The target is a phosphotyrosine protein phosphatase from Spongiibacteraceae.

Target sequence: MTDKPTEALIGGEPTIELIAGRHPNGELVVEKVLINPQQEANSYQLLKSPLFVRGIARADIIQAMDKPKGAFKVLQHGGNLCLRIFSKDDFSNTALSALEQSLTSEIEKLGGDLDIKEPKALVYSIHVSCGFNAIEKMLDEALSAYKDVAWFYGNVYDPETGEPLNWWQPILAPTE

Starting minibinder: MRRAKRLRKLREVLIDIMKEFLKEAEEREASEETREAFEEIFEEFQENASELDFDEYLIYLQIFLSLFRFILRQ

The predicted pose of the binder on its target:
């Protein structure tokens, strides 16, 4: 057949498809996510936080399932929050490009990274130890002048119940 | 945290993004089949909008984005 999977290497790292949701017509909707395979079978570490898949972020370790294909469970949270920024206007526009540069600079100062850039969306990863209040204050202030830009966590709230997932509690526990 | 206010603004932004995708599909003269797919999904979204939670909005956005990327490859 082919000598080796050069297409997987052209983009850098391999991907898998994970279920991002289910359309009301019954069809599963998937997103390709960048991963690093782990020693355990069907185990993968996420290299980037996804744009649509819920409940996971960069550095999480997941176990892929095959019924249905794209199903998964989280084996270990890596500690990152997934921040999703959406804009009506493209980030290539001058005003929005300035916002992107400012947000990226602020997040990098806190040890985070820009994981995905799309015309109308940005995804950042930032470690939860930076603190929810500090992160939310930074985002609210940065976005206050932009009427058509909004943000959301990808991995903080249960999509079914709306309740916090609380996976961060052991990480943030006081040690007094 | 003002989660409810943040979610309302996010829904408004997502609706506007979907409208921009529909407008761009028309401006790029996408095939009739492709334009009808956009319109059908947007109409379905509008019919359900008052009942959708935020994650359901994201699913419609992902479908719109998938259709739009198909047009860009044409």
């Amino acid at each position: 057949m082919t000598d080796k999977p050069t297409e997987a290497l052209i983009g850098g790292e391999p991907t898998i498809e994970l279920i991002a949701g289910r359309h009301p017509n019954g069809e599963l909707v998937v997103e390709k996510v960048l991963i690093n395979p782990q020693q355990e079978a069907n185990s993968y570490q996420l290299l980037k936080s996804p744009l649509f898949v819920r409940g996971i972020a960069r550095a999480d370790i997941i176990q892929a399932m095959d019924k249905p294909k794209g199903a998964f469970k989280v084996l270990q949270h890596g500690g990152n929050l997934c921040l999703r920024i959406f804009s009506k206007d493209d980030f290539s526009n001058t005003a929005l490009s300035a916002l992107e540069q400012s947000l990226t600079s602020e997040i990098e100062k806190l040890g985070g990274d820009l994981d995905i850039k799309e015309p109308k969306a940005l995804v950042y990863s930032i470690h939860v130890s930076c603190g929810f209040n500090a992160i939310e204050k930074m985002l609210d202030e940065a976005l206050s002048a932009y009427k058509d830009v909004a943000w959301f966590y990808g991995n903080v709230y249960d999509p079914e119940t709306g309740e916090p997932l609380n996976w961060w509690q052991p990480i943030l526990a006081p040690t007094e | 945290m003002r989660r409810a206010k943040r979610l309302r603004k996010l829904r408004e932004v997502l609706i506007d993004i979907m409208k921009e995708f529909l407008k761009e599909a028309e401006e790029r003269e996408a095939s009739e089949e492709t334009r009808e797919a956009f319109e059908e999904i947007f109409e379905e979204f509008q019919e359900n909008a008052s009942e959708l939670d935020f994650d359901e909005y994201l699913i419609y956005l992902q479908i719109f984005l998938s259709l739009f990327r198909f047009i860009l490859r044409q």

All structures here are computed, and so is every verdict on whether a mutation strengthens, weakens or preserves binding; nothing was measured.

## Step 1

How is binding affected by mutating the binder's Leu7 to Ile, Glu20 to Leu and Glu44 to Ile?

Result: Very negatively, in the prediction, so the starting design remains the parent, the best design so far. In the first helix, Ile7 only grazes target Phe152, where leucine packed, and Leu20 still lies against target Lys88 but without a complementary charge. Second-helix residue 44 loses its faint touch on target His23 and Pro24, and binder Ile17 leaves target Phe86. The blame cannot be divided.

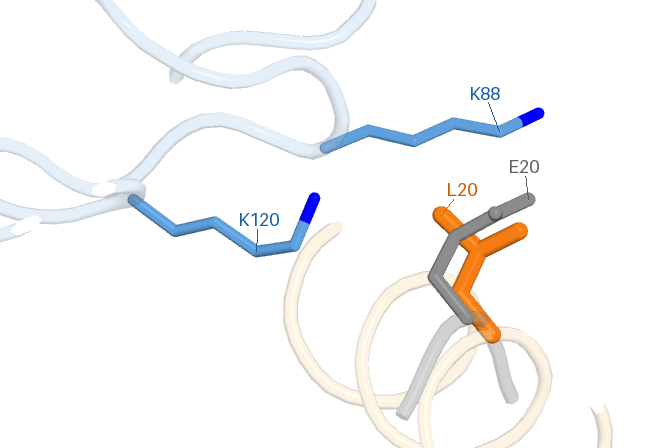
Glu20 to Leu near target Lys88 and Lys120, with the old side chain gray, the new one orange and target residues blue. Throughout, dashed lines are the polar contacts of just the one model drawn; a bond that most other predictions lack is treated as absent in the text.

## Step 2

Categorise Glu44 to Asp: affinity-enhancing, affinity-reducing or affinity-neutral.

Result: Predicted to be affinity-reducing, and dropped. Aspartate keeps the charge but is a carbon shorter and no longer brushes target His23 and Pro24. Reach may matter, though so faint a contact is a thin explanation.

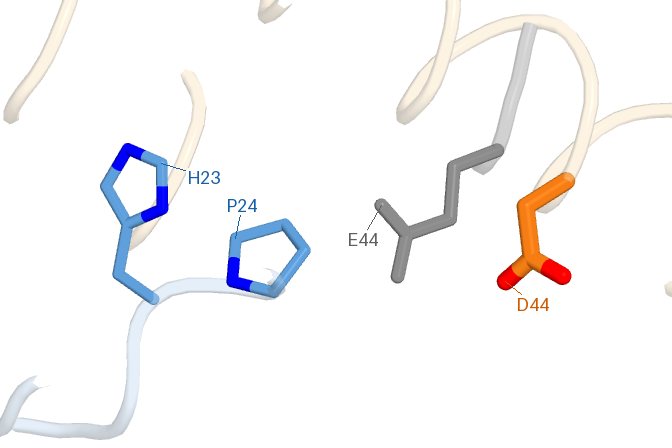
Glu44 to Asp beside target His23 and Pro24.

## Step 3

If Tyr60 became Phe, would binding suffer?

Result: Yes, modelled binding suffers, and Tyr60 stays. Both rings pack from the third helix onto target Pro24, so the contacts do not explain why losing the hydroxyl matters.

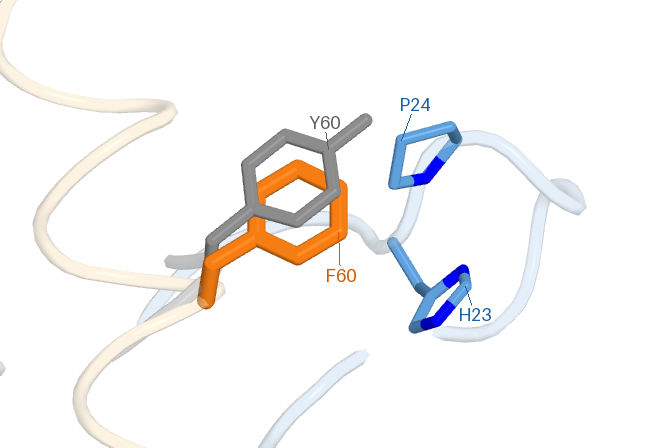
Tyr60 to Phe beside target His23 and Pro24.

## Step 4

How is binding affected by Leu58 to Ala?

Result: Negatively, by prediction, so the parent stands. Leucine in the third helix packs against target Phe86, whereas alanine only skims target Arg54. This parent probably misses the hydrophobic contact.

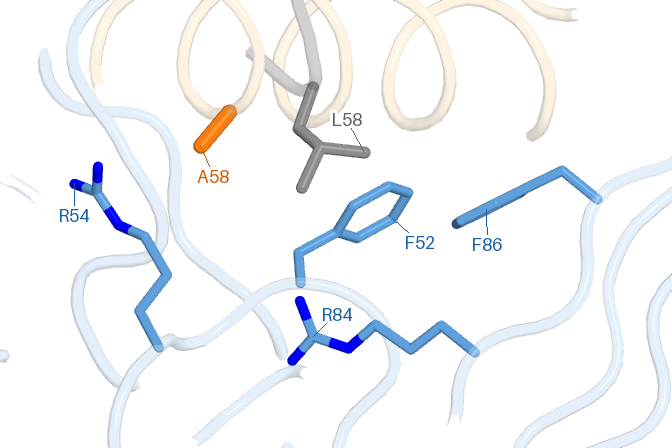
Leu58 to Ala among target Phe52, Arg54, Arg84 and Phe86.

## Step 5

Do Met1 to Gln, Arg3 to Gln and Leu10 to Phe together enhance affinity, reduce it or leave it unchanged?

Result: They sharply reduce predicted affinity and are discarded. Residue 1 has no steady contact either way. Gln3 keeps target Tyr157 but loses arginine's hydrogen bond to the target's Gly162 backbone. Phe10 meets the same target residues as leucine, Phe86, Ala150 and Phe152; its bulk may fit poorly, but it is not tested alone.

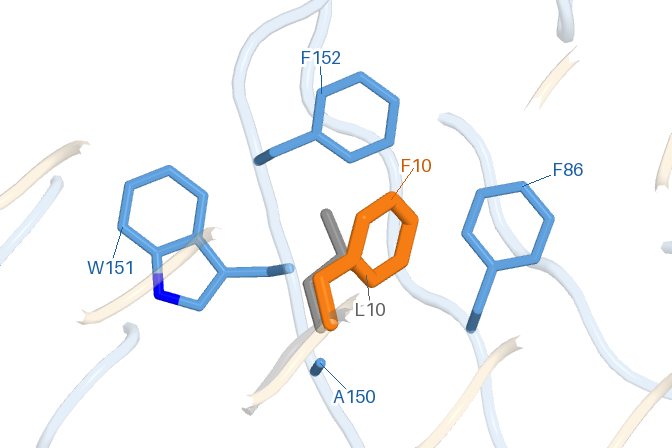
Leu10 to Phe among target Phe86, Ala150, Trp151 and Phe152.

## Step 6

With Leu10 to Val, Glu20 to Arg and Leu65 to Phe, would binding suffer?

Result: No, it is predicted to improve, and this becomes the parent. Leu65, in the third helix, packed only on target Phe52; phenylalanine adds Leu51, Phe86, Lys120 and Ala121, plausibly filling a largely hydrophobic patch. Val10 gives up target Phe86, and Arg20 keeps target Lys88 while bringing a like charge near Lys120. That lysine gains a salt bridge from binder Glu24. The credit belongs to the set.

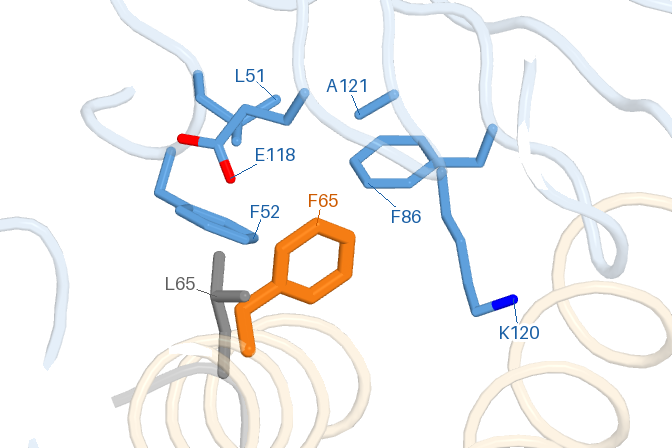
Leu65 to Phe among target Leu51, Phe52, Phe86, Lys120 and Ala121.

## Step 7

How is binding affected by Leu14 to Phe, Tyr60 to Thr and Leu61 to Gly?

Result: Very negatively in the model, and the parent stays. No reliable pose emerges, so the new contacts are unknown. Both leucines packed on target Phe86, and Tyr60 on target Pro24. Phenylalanine might crowd the site, while glycine removes a side chain and tends to destabilise helices.

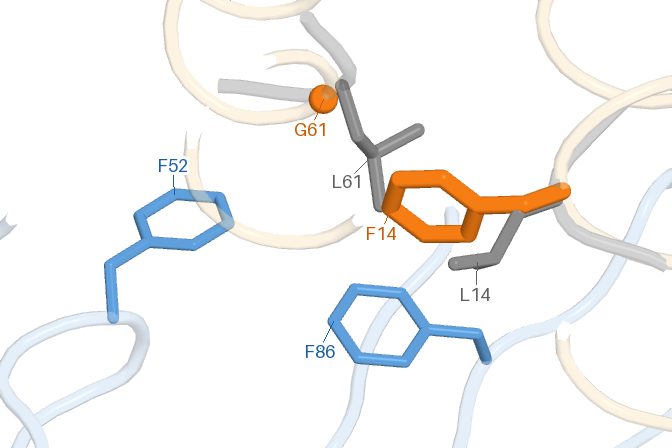
Leu14 to Phe and Leu61 to Gly near target Phe52 and Phe86.

## Step 8

Categorise Arg2 to Lys, Val13 to Tyr and Tyr60 to Glu: enhancing, reducing or neutral for affinity.

Result: Strongly reducing, by prediction, and discarded. Again the binder cannot be placed with confidence. Arg2 only brushed target Asn133, but Val13 sat against target Asp148 and Ala150, where tyrosine may not fit. Glutamate also removes the ring that met target Pro24.

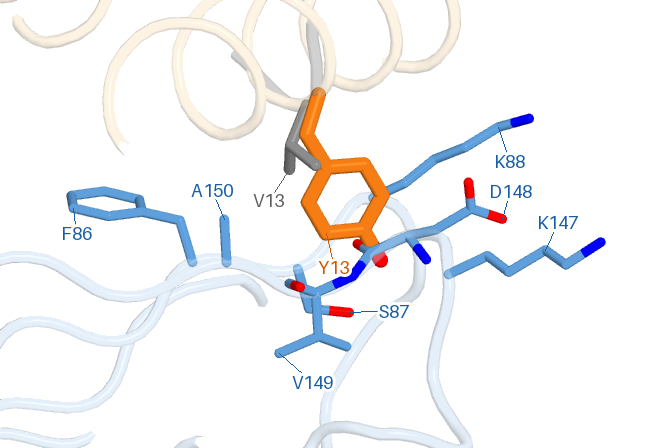
Val13 to Tyr, laid onto the parent's pose, near target Phe86, Asp148 and Ala150.

## Step 9

If Gln62 became Asn, Ile63 became Val and Leu72 became Met, would binding suffer?

Result: Yes, computed binding weakens, and the parent is kept. In the third helix, Asn62 still packs on target Val29 and Phe52 but loses the hydrogen bond to the Val30 backbone. Val63 loosens against target His23, and Met72 loses a faint touch on target Pro119. The shorter side chains at 62 and 63 probably fall short.

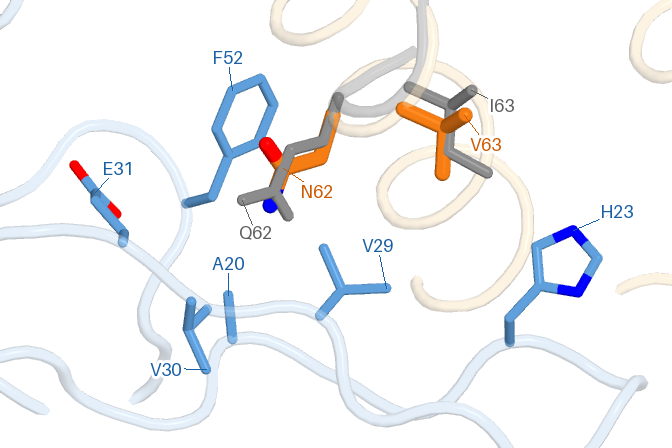
Gln62 to Asn and Ile63 to Val near target His23, Val29, Val30 and Phe52.

## Step 10

How is binding affected by Lys9 to Tyr, Glu24 to Asp and Leu72 to Trp?

Result: It isn't, really, in the prediction, so the parent stays. Tyr9 keeps the hydrogen bond to the target's Val149 backbone, loses the one to Tyr146, and packs on Ala150 instead of Lys147. Asp24 preserves the salt bridge to target Lys120, and Trp72, like leucine, hardly reaches target Pro119.

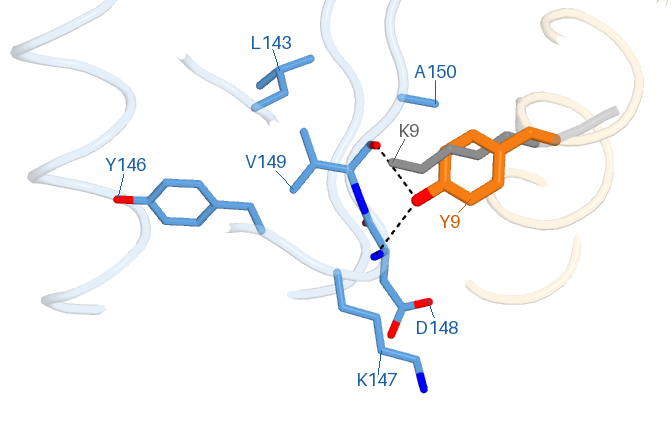
Lys9 to Tyr beside target Tyr146, Lys147, Val149 and Ala150.

## Step 11

Are Arg20 to Lys, Tyr60 to Lys and Ile63 to Thr together affinity-enhancing, affinity-reducing or affinity-neutral?

Result: Strongly affinity-reducing as modelled, and dropped. Lys20 gains a salt bridge to target Asp89, and Thr63 still meets target His23. However, Lys60 scarcely reaches target Pro24, and binder Phe65 loses target Ala121. Losing Tyr60 is a plausible cause, since even phenylalanine fared worse there.

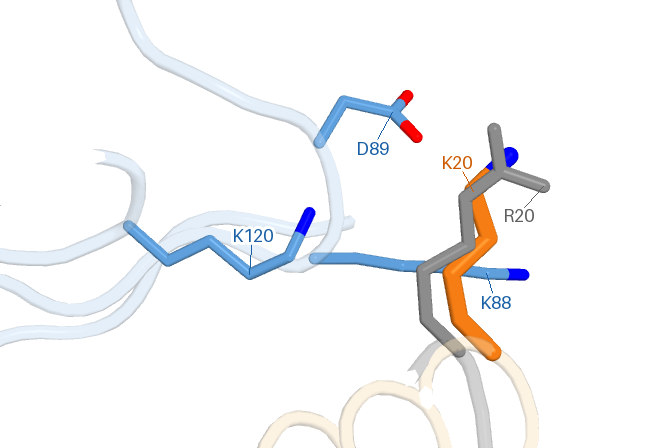
Arg20 to Lys near target Lys88, Asp89 and Lys120.

## Step 12

If Phe54 became Leu, would binding suffer?

Result: No, predicted binding improves, giving a new parent. Both side chains pack on target Phe152, but with leucine, binder Leu58 regains target Phe86 and binder Ile59 reaches target Ala20. The smaller residue may let the third helix settle more snugly.

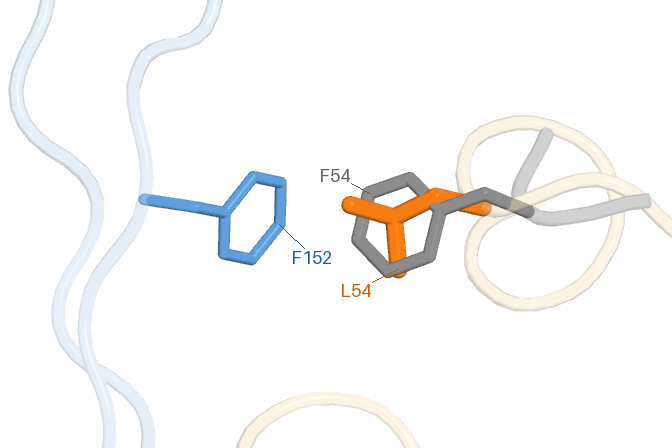
Phe54 to Leu against target Phe152.

## Step 13

How is binding affected by Glu12 to Arg, Asp55 to Trp and Gln62 to Lys?

Result: Positively, by prediction, and all three are carried forward. Glu12 had no steady contact; arginine forms a salt bridge with target Asp148 and a hydrogen bond to the Lys147 backbone. Trp55 gives up a salt bridge to target Arg54 but spreads its broad ring over Arg54, Phe152, Gly154 and Pro159. Lys62 keeps glutamine's contacts, including the backbone bond to target Val30, and adds packing on Glu31. Any of them could contribute.

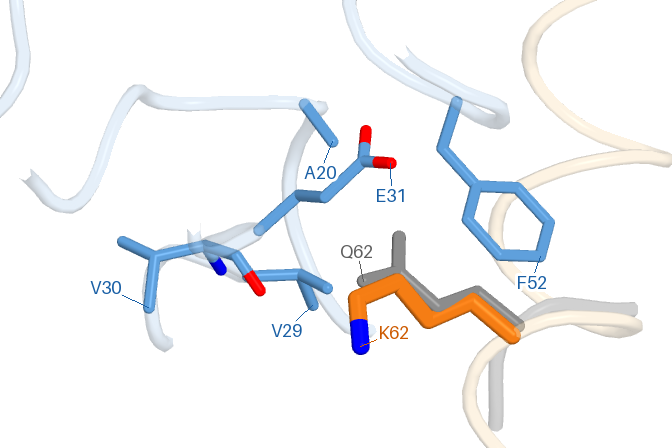
Gln62 to Lys near target Val29, Val30, Glu31 and Phe52.

## Step 14

Categorise Ile59 to Thr: affinity-enhancing, affinity-reducing or affinity-neutral.

Result: Predicted to be affinity-neutral, so Ile59 stays. Threonine still packs on target Gly21 and Val29, adds Arg22, and replaces packing on Ala20 with a backbone hydrogen bond, apparently an even exchange.

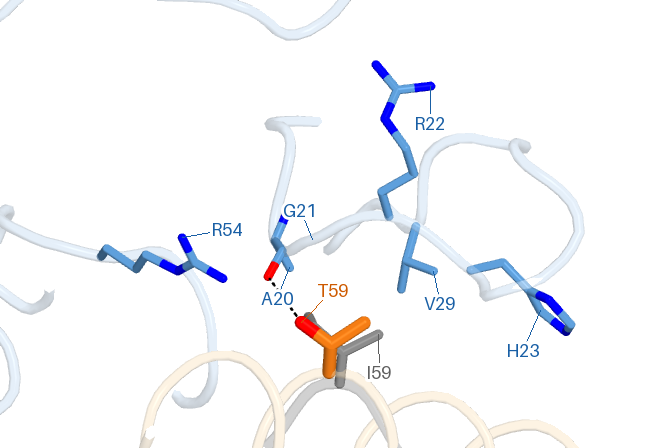
Ile59 to Thr beside target Ala20, Gly21, Arg22 and Val29.

## Step 15

With Val10 to Ala, Ser31 to Asp and Leu58 to Ala, would binding suffer?

Result: No, it holds steady in the model, and the parent stays. Ala10 loosens against target Ala150 and Phe152, loop residue 31 makes no steady contact either way, and Ala58 exchanges target Phe86 and Phe152 for Phe52. Since Ala58 hurt in step 4, its cost seems to depend on the surrounding residues.

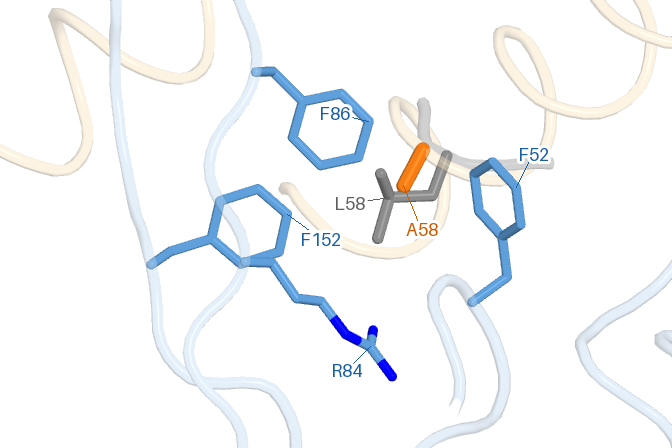
Leu58 to Ala among target Phe52, Arg84, Phe86 and Phe152.

## Step 16

How is binding affected by Val10 to Ala, Arg20 to Asp and Glu47 to Ser?

Result: Hardly at all, by prediction, and the parent stays. Ala10 keeps target Phe152 but loses Ala150, and residue 47 has no steady contact before or after. Asp20 forms a salt bridge with target Lys88 where arginine paired with Asp89, while binder Glu24 loses its bridge to target Lys120. This mixed-charge loop seems to accept either sign.

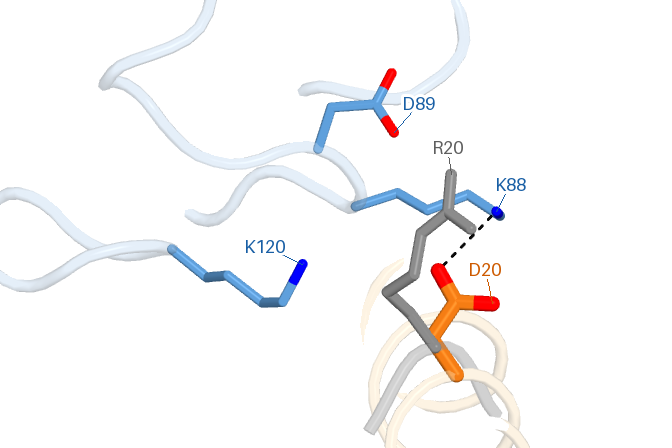
Arg20 to Asp near target Lys88, Asp89 and Lys120.

## What this target wants

The best design comes from step 13. It is predicted to bind far better than the start, with a confidently modelled interface.

Final sequence: MRRAKRLRKVRRVLIDIMKRFLKEAEEREASEETREAFEEIFEEFQENASELDLWEYLIYLKIFFSLFRFILRQ

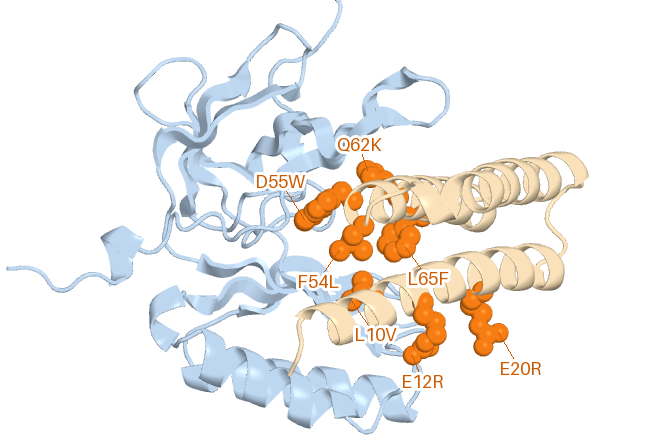
The final complex, with the target pale blue, the binder pale orange and side chains that differ from the start as orange spheres.

The predictions favor a hydrophobic face on the first and third helices that covers the target's Phe52, Phe86 and Phe152. Binder Val10, Val13, Leu14, Ile17, Leu58 and Leu61 supply aliphatic packing, and leucine beats phenylalanine at 54. Phe65 and Trp55 add broad aromatic contacts, though each arrived with other mutations.

Around that core, the predictions favor binder Tyr60 on target Pro24, Glu44 over aspartate, Arg12 opposite target Asp148, and a side chain at 62 long enough to bond to the target's Val30 backbone. Binder position 59 accepts isoleucine or threonine, and position 20 appears to accept either charge.

They disfavor replacing Tyr60 and, in the starting design, trimming Leu58. With less certainty, because these mutations came in groups, they also argue against aromatic bulk at binder positions 10, 13 and 14, glycine at 61, and shorter side chains at 62 and 63.